Engineer: The target is the urease accessory protein UreE: MRRATEIVPAGSWPEGEAVASVTLAFDDRHRRRLRLIDDGGGEFLLDLADVARMNEGDGLRLEDGGIVQVRAAEEDVIDVRCRDLQATARVAWHIGNRHIPIQVLDDGGLRIRADHVIADMVSRLGAETEAKRAPFSPEPGAYAEGGGGGHHHDH

The starting design is a 69-residue minibinder: QRKRKKVTAMEIEDKGAGKITAYFSAKDDDGRYYRMEVELDKKEYGLENLDEEELLDKVLEIAQELVNR

Computed backbone of the complex, before any changes:
Amino acid sequence: MRRATEIVPAGSWPEGEAVASVTLAFDDRHRRRLRLIDDGGGEFLLDLADVARMNEGDGLRLEDGGIVQVRAAEEDVIDVRCRDLQATARVAWHIGNRHIPIQVLDDGGLRIRADHVIADMVSRLGAETEAKRAPFSPEPGAYAEGGGGGHHHDH
Amino acid sequence: QRKRKKVTAMEIEDKGAGKITAYFSAKDDDGRYYRMEVELDKKEYGLENLDEEELLDKVLEIAQELVNR
Repeated sequence: MRRATEIVPAGSWPEGEAVASVTLAFDDRHRRRLRLIDDGGGEFLLDLADVARMNEGDGLRLEDGGIVQVRAAEEDVIDVRCRDLQATARVAWHIGNRHIPIQVLDDGGLRIRADHVIADMVSRLGAETEAKRAPFSPEPGAYAEGGGGGHHHDH
Repeated sequence: QRKRKKVTAMEIEDKGAGKITAYFSAKDDDGRYYRMEVELDKKEYGLENLDEEELLDKVLEIAQELVNR
């Protein structure tokens, strides 16, 4: 079985040279070792030296030299928008205090995975919410250097 | 029409006592992702005395069948 042992960052390799693509939800993009099935049905093993984050557009370099392009899957998310920057900062603090991943959007809004409890909380703080399907690429937190899933290997 | 799920990522863990836990992600025809965990008795599923590649291949087949009920 082919192995991918290196991540090549987005923008540092020519996308036209990808031999395949793999589409992954957020939960599968922070791993050291994982059996993957690319978008064409080809199997390969992700086998990195250390836990690493995979971002949209990154390349997974196979031992034979080919590159599998990473695509971020669309997921059920909630976009959160507040009246002003002060309100946004307060909402972001409340979400982060619960150790919930947040994506900071280019327009200054926030994105979280769909979660009715958190959606209700941010609405009570005065935020507007929009449920949609979109890629989820949250900020790395203080826990990013070792924080994997609770029952998964962190390697 | 029936929504089919395809496994996209899988990891296994041998927790001892003759059991393996498989953690896997699957995508349905609408693009919705699911994460699942299943515990497999090695004896019941014929998973004893396999090398790593054989084990991963067999567990992947089982996971693929389980998601398509």

Where do they meet?

Analyst: The binder's first strand pairs with the target strand carrying Arg35 and Ile37. Its second and third strands face target Asp27, Asp28, Asp76 and Arg133, while its helix lies near target Met1, Arg33 and Glu43. Every structure and effect here is predicted, and none is measured.

Engineer: The first candidate puts aspartate in place of Met10, whose backbone bonds to target Arg35, and tryptophan in place of helix residue Glu53, which contacts target Met1. Would you expect that to destabilise the complex?

Analyst: Yes, likely severely. No reliable pose emerges, so neither replacement can be singled out.

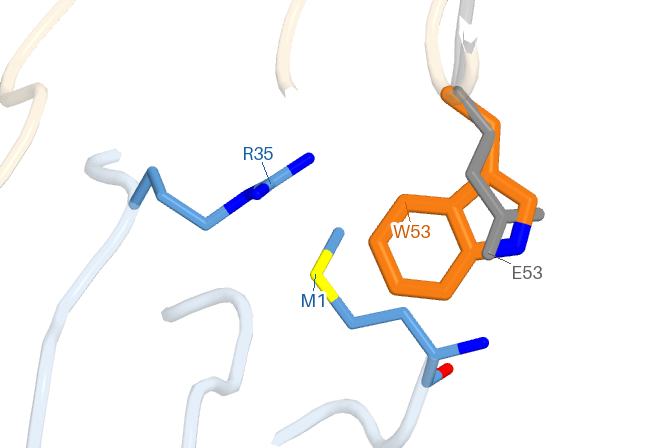
Tryptophan (orange) in place of Glu53 (gray), overlaid on the earlier pose, with target Met1 and Arg35 (blue). Throughout, dashed lines are the polar contacts of just the one model drawn; the text counts only contacts that most of the models share.

Engineer: Next is asparagine in place of first-strand Glu13, which grazes target His151, and glutamate in place of helix residue Asp57, salt-bridged to target Arg35 near Glu43. Should I worry about binding?

Analyst: Yes, it is predicted to worsen. Asn13 has no steady partner and Glu57 only brushes target Arg35, so the longer acid may fit poorly.

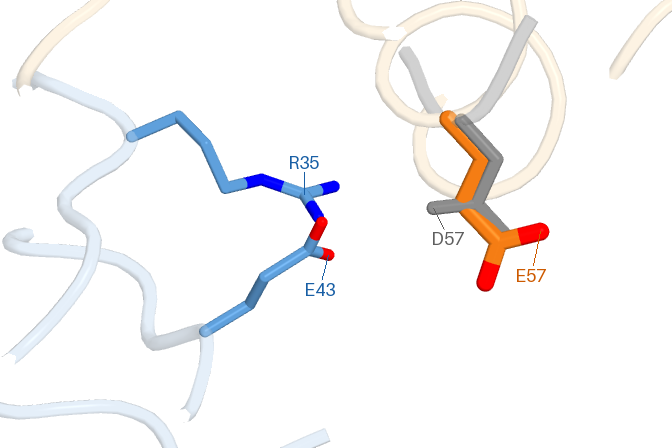
Glutamate in place of Asp57, with target Arg35 and Glu43.

Engineer: Take asparagine in place of third-strand Gly31, whose backbone bonds to target Arg133, aspartate in place of Glu53, against target Met1, and alanine in place of helix residue Leu60, against target Ile37. Is binding more or less avid?

Analyst: More avid, by prediction, making this the best design so far. Asn31 keeps the backbone bond and Asp53 grazes target Met1. Ala60 rests on target Arg35 and binder Leu56 on target Met1, although Asp57 loses its salt bridge. Shorter side chains may let the helix settle better.

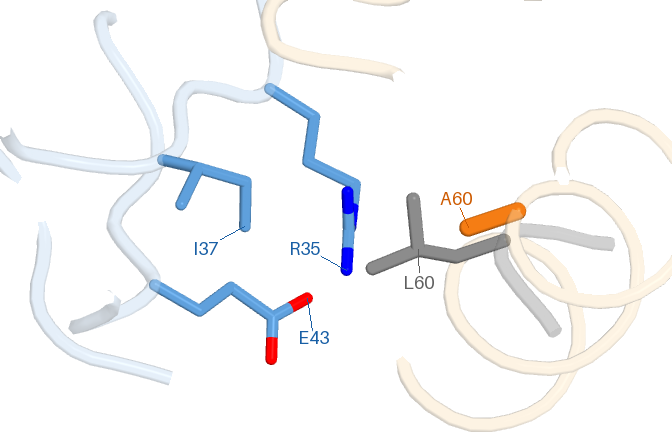
Alanine in place of Leu60, with target Arg35, Ile37 and Glu43.

Engineer: Building on that, would phenylalanine in place of both Thr8 and Glu11 destabilise the complex? In the first strand, Thr8 pairs with target Ile37, and Glu11 skims target Arg31, Arg33 and Leu34.

Analyst: Yes, it likely would. Phe8 keeps the pairing and meets target Leu24, while Phe11 lies against target Arg31 and Leu34. But binder Ala9, Arg32 and Leu56 lose contacts, suggesting the rings disturb the fit elsewhere.

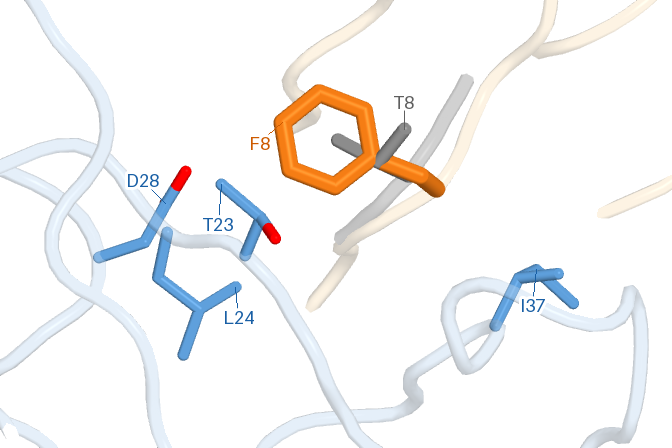
Phenylalanine in place of Thr8, with target Thr23, Leu24, Asp28 and Ile37.

Engineer: Binder Arg35, in the third strand, touches target Asp27 and salt-bridges Asp28. Should I worry about proline in its place, with tyrosine in place of Asp57, near target Glu43, and isoleucine in place of Ala60, on target Arg35?

Analyst: Yes, predicted binding is far worse, with no dependable pose. Proline lacks a backbone amide hydrogen and may disrupt the sheet, though the bulkier helix residues could also contribute.

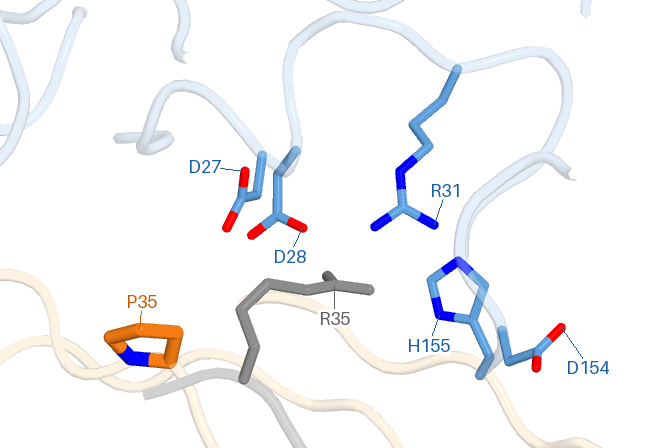
Proline in place of binder Arg35, with target Asp27, Asp28 and Arg31.

Engineer: Consider asparagine in place of loop residue Asp30, which grazes target Arg133, and proline in place of third-strand Arg32, salt-bridged to target Asp76. More or less avid?

Analyst: Much less, by prediction. Asn30 has no steady contact, Pro32 leans on target Arg133, and the pose shifts. Asp53 gains a salt bridge to target Arg3, but Asn31 loses its backbone bond, and binder Tyr33 and Leu56 lose packing. Proline probably distorts the strand.

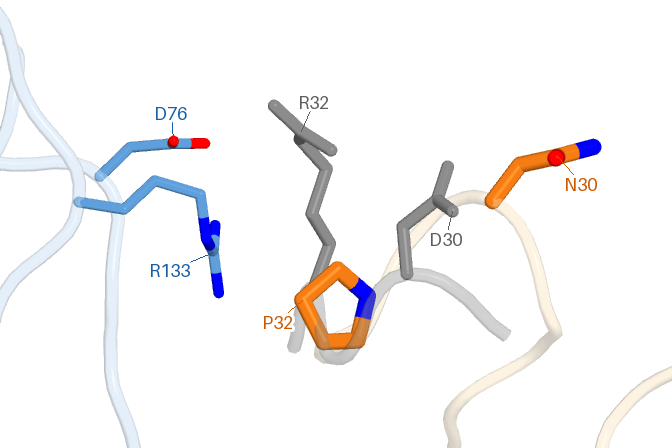
Proline in place of Arg32 and asparagine in place of Asp30, with target Asp76 and Arg133.

Engineer: Second-strand Ser25 hydrogen-bonds to target Asp28, helix residue Glu52 salt-bridges target Arg33, and Ala60 touches target Arg35. Would asparagine in place of Ser25 and arginine in place of the other two destabilise the complex?

Analyst: Yes, likely greatly. The binder cannot be placed confidently; repulsion between Arg52 and target Arg33 is one possible cause.

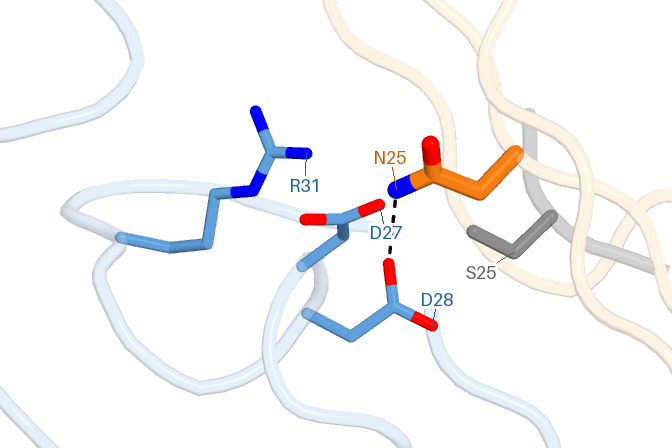
Asparagine in place of Ser25, with target Asp27, Asp28 and Arg31.

Engineer: Now glutamate in place of Val7, which brushes target Ile37, arginine in place of first-strand Ala9, against target Asp28 and Leu34, and leucine in place of Asp53, which brushes target Met1. Might that wreck binding?

Analyst: Yes, it is predicted to worsen sharply, leaving no trustworthy pose. Arginine may be too large for the space Ala9 occupies.

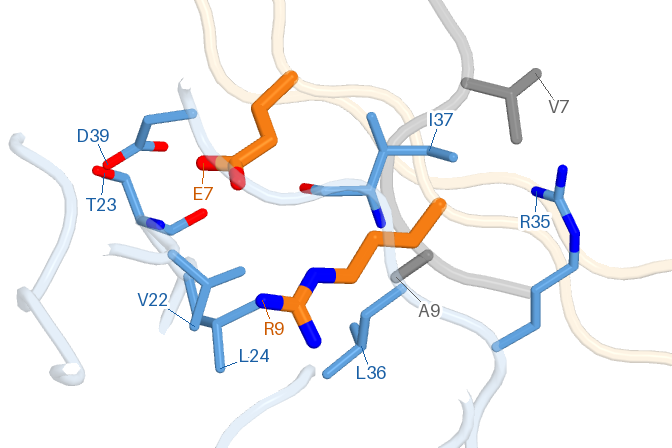
Arginine in place of Ala9 and glutamate in place of Val7, overlaid on the earlier pose, with target Leu24, Leu36 and Ile37.

Engineer: What about glutamine in place of both Lys6, which has no steady partner, and Arg32, paired with target Asp76, plus phenylalanine in place of Tyr33, on target Ala25 and Ala73? More or less avid?

Analyst: Apparently neither; predicted binding looks unchanged, so these are not kept. Gln6 grazes target Ile37, Gln32 hydrogen-bonds to target Arg133, and Phe33 retains the packing. The ring probably matters more than its hydroxyl.

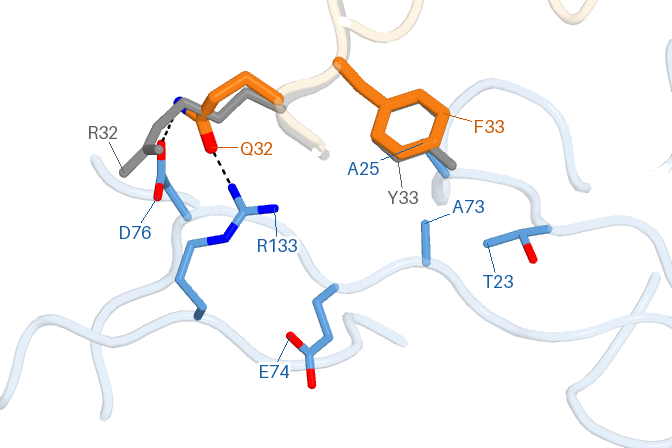
Phenylalanine in place of Tyr33 and glutamine in place of Arg32, with target Ala25, Ala73, Asp76 and Arg133.

Engineer: Would threonine in place of Ser25, bonded to target Asp28, and asparagine in place of Asp57, near target Glu43, destabilise the complex?

Analyst: No, it is likely stabilised, and this becomes the best design so far. Thr25 keeps the hydrogen bond, while Asn57 lightly touches target Met1, Arg35 and Glu43. Threonine suits strands and asparagine removes a like-charge pairing; either could explain the gain.

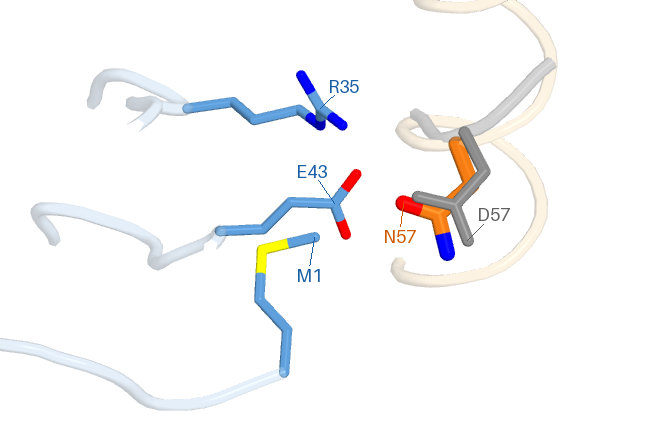
Asparagine in place of Asp57, with target Met1, Arg35 and Glu43.

Engineer: From there, take proline in place of Glu11 and lysine in place of Leu56, both skimming target Arg33 and its neighbours, plus methionine in place of binder Arg35, salt-bridged to target Asp28. Should I worry?

Analyst: Yes, predicted binding falls steeply, and the pose is uncertain. Proline may deform the pairing strand, and methionine cannot form a salt bridge.

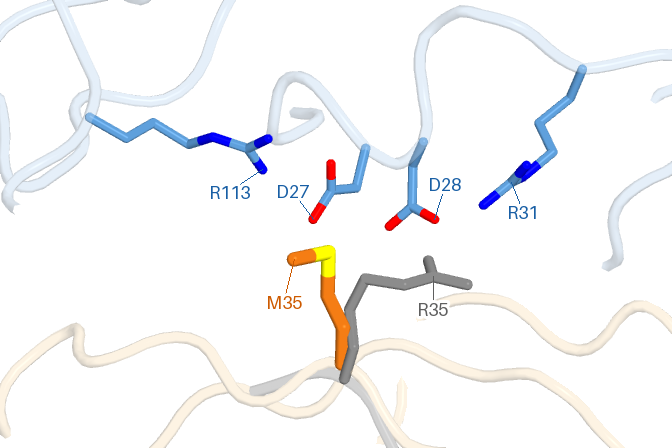
Methionine in place of binder Arg35, overlaid on the earlier pose, with target Asp27, Asp28 and Arg31.

Engineer: Next is asparagine in place of both Ala9, on target Leu34, and Asp53, now salt-bridged to target Arg3, with methionine in place of Tyr33, on target Ala25 and Ala73. More or less avid?

Analyst: Far less, the prediction suggests. Asn9 adds packing and a hydrogen bond to target Asp28, but Met33 and Asn53 make only glancing contacts, and binder Glu52 also loses target Arg3. Those losses may outweigh the gain.

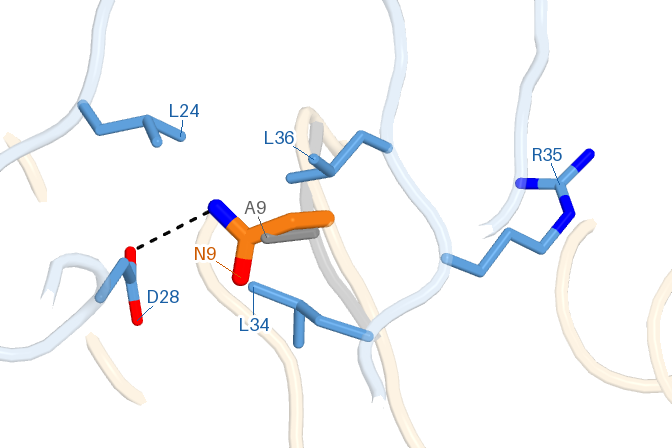
Asparagine in place of Ala9, with target Asp28, Leu34 and Leu36.

Engineer: Would threonine in place of Met10, backbone-paired with target Arg35, and lysine in place of Thr25, bonded to target Asp28, destabilise the complex?

Analyst: Yes, likely by a lot, with no convincing pose. Lysine complements aspartate's charge but may be too long here.

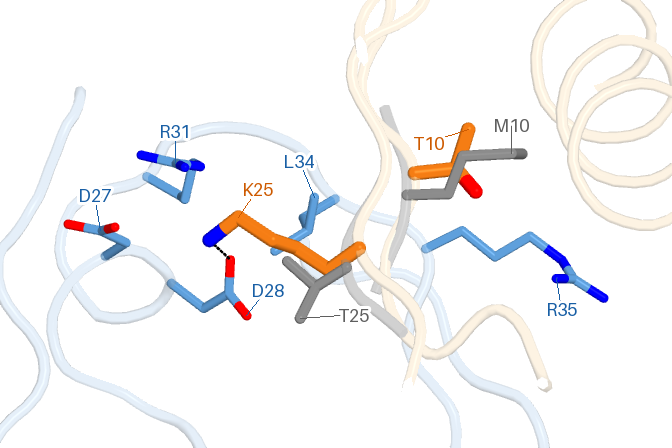
Lysine in place of Thr25 and threonine in place of Met10, with target Asp28, Leu34 and Arg35.

Engineer: Should I worry about valine in place of Ala9, on target Leu34, and histidine in place of Leu56, which skims target Arg33, Arg35 and Leu45?

Analyst: Yes, binding is predicted to be far worse. No pose is reliable, though a branched residue at position 9 could crowd the paired strands.

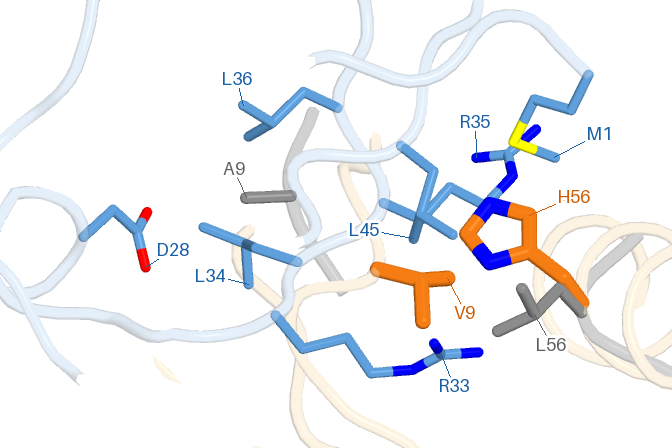
Histidine in place of Leu56 and valine in place of Ala9, overlaid on the earlier pose, with target Leu34, Arg35 and Leu45.

Engineer: Combine valine in place of Ala9, again on target Leu34, with aspartate in place of Asn31, bonded to target Arg133, and glutamate in place of Arg32, paired with target Asp76. More or less avid?

Analyst: Much less avid is the expectation, again without a clear pose. Valine remains suspect, and the new acids may repel target Asp76.

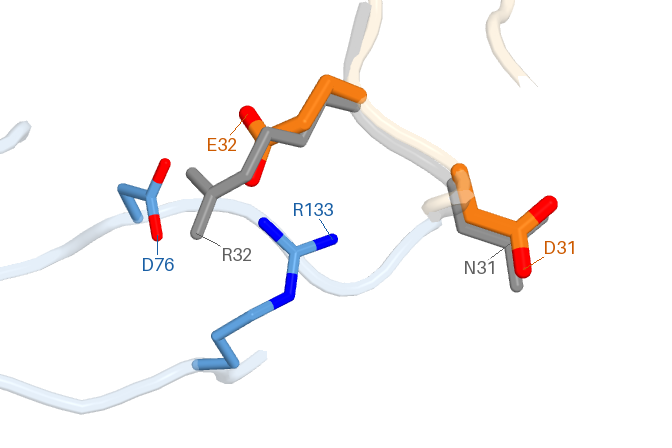
Glutamate in place of Arg32 and aspartate in place of Asn31, overlaid on the earlier pose, with target Asp76 and Arg133.

Engineer: Glu52 salt-bridges target Arg3 and Arg33, Asp53 shares that Arg3, and Leu56 skims target Leu45. Would alanine, tyrosine and phenylalanine in their respective places destabilise the complex?

Analyst: Yes, likely severely. Tyr53 lies against target Met1 and Leu45, and Phe56 against target Arg35 and Leu45, while Ala52 scarcely reaches target Arg33. Added packing apparently cannot make up for the salt bridges.

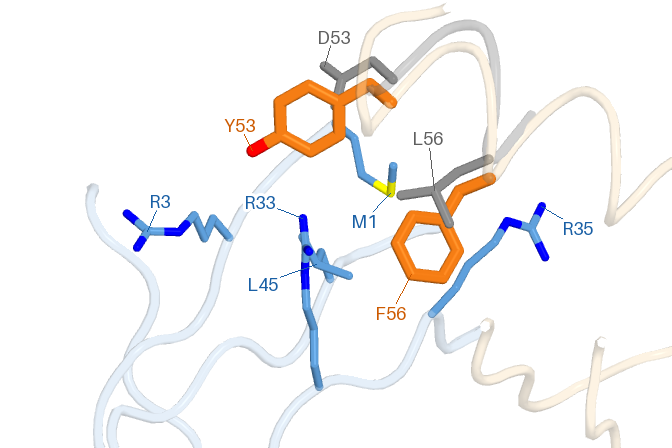
Phenylalanine in place of Leu56 and tyrosine in place of Asp53, with target Met1, Arg3, Arg35 and Leu45.

Engineer: Might binding suffer with valine in place of Thr8, paired with target Ile37, and histidine in place of binder Arg35, which contacts target Asp27 and Asp28?

Analyst: No, predicted binding stays about the same, and neither is kept. Val8 preserves the backbone bond. His35 touches and hydrogen-bonds to target Asp27, perhaps offsetting the lost salt bridge.

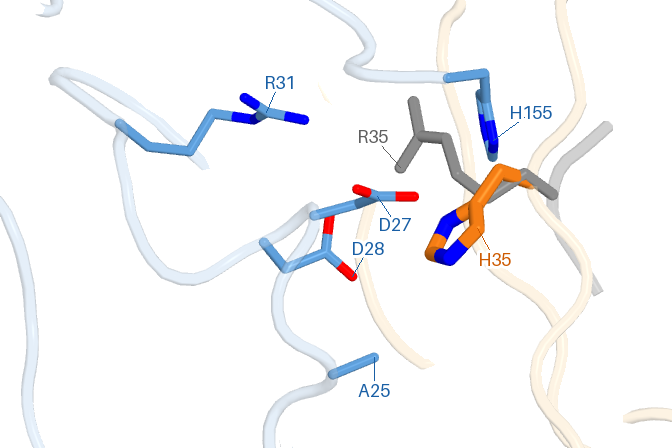
Histidine in place of binder Arg35, with target Asp27, Asp28 and Arg31.

Engineer: Take tryptophan in place of Tyr33, on target Ala25 and Ala73, and arginine in place of Ala60, on target Arg35. More or less avid?

Analyst: Far less, by prediction. Trp33 additionally reaches target Thr23, and Arg60 meets target Ile37 and salt-bridges Glu43. Binder Glu52 loses target Arg3, but the contacts do not readily explain so large a drop.

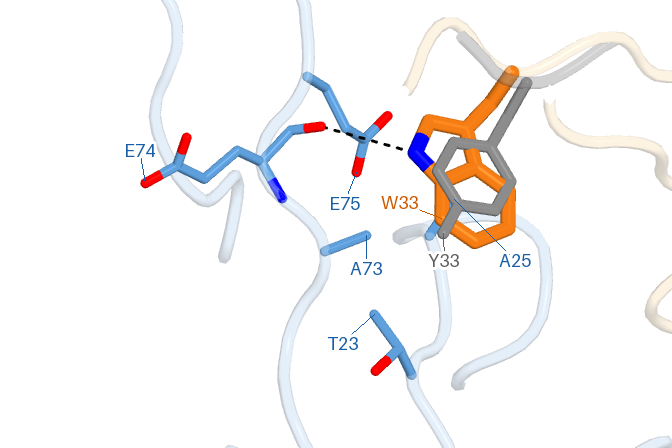
Tryptophan in place of Tyr33, with target Thr23, Ala25 and Ala73.

Engineer: Which design comes out best overall?

Analyst: The one carrying Thr25, Asn31, Asp53, Asn57 and Ala60, predicted to be far better than the start, with a confident interface: QRKRKKVTAMEIEDKGAGKITAYFTAKDDDNRYYRMEVELDKKEYGLENLDEDELLNKVAEIAQELVNR

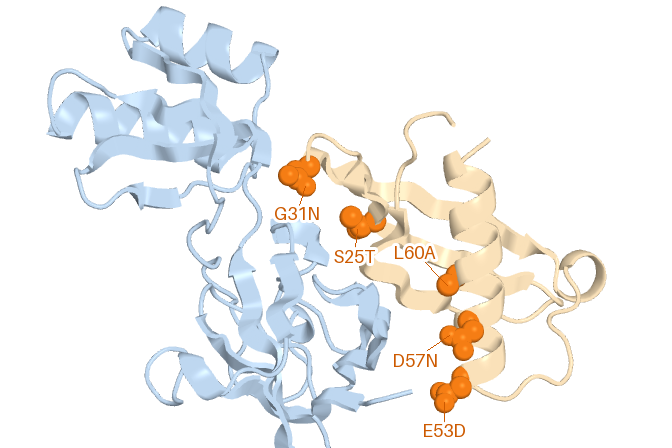
The final complex, with the target pale blue, the binder pale orange and side chains that differ from the start as orange spheres.

Engineer: What does this target want from a binder?

Analyst: The predictions favour backbone pairing from binder positions 8 and 10 to target Ile37 and Arg35, with a small alanine between them. Across the binder's sheet, they favour a short hydroxyl side chain at 25 for target Asp28, a backbone bond from 31 to target Arg133, and tyrosine or phenylalanine at 33. Positions 32 and 35 suit arginine, though glutamine and histidine, respectively, appear tolerated. On the helix, they favour acids at 52 and 53 facing target Arg3 and Arg33, a neutral amide at 57 and alanine at 60.

They disfavour proline in the strands, larger residues at 9 or 60, and trading the helix's salt bridges for bulk. Because the replacements come in groups, each preference remains an inference.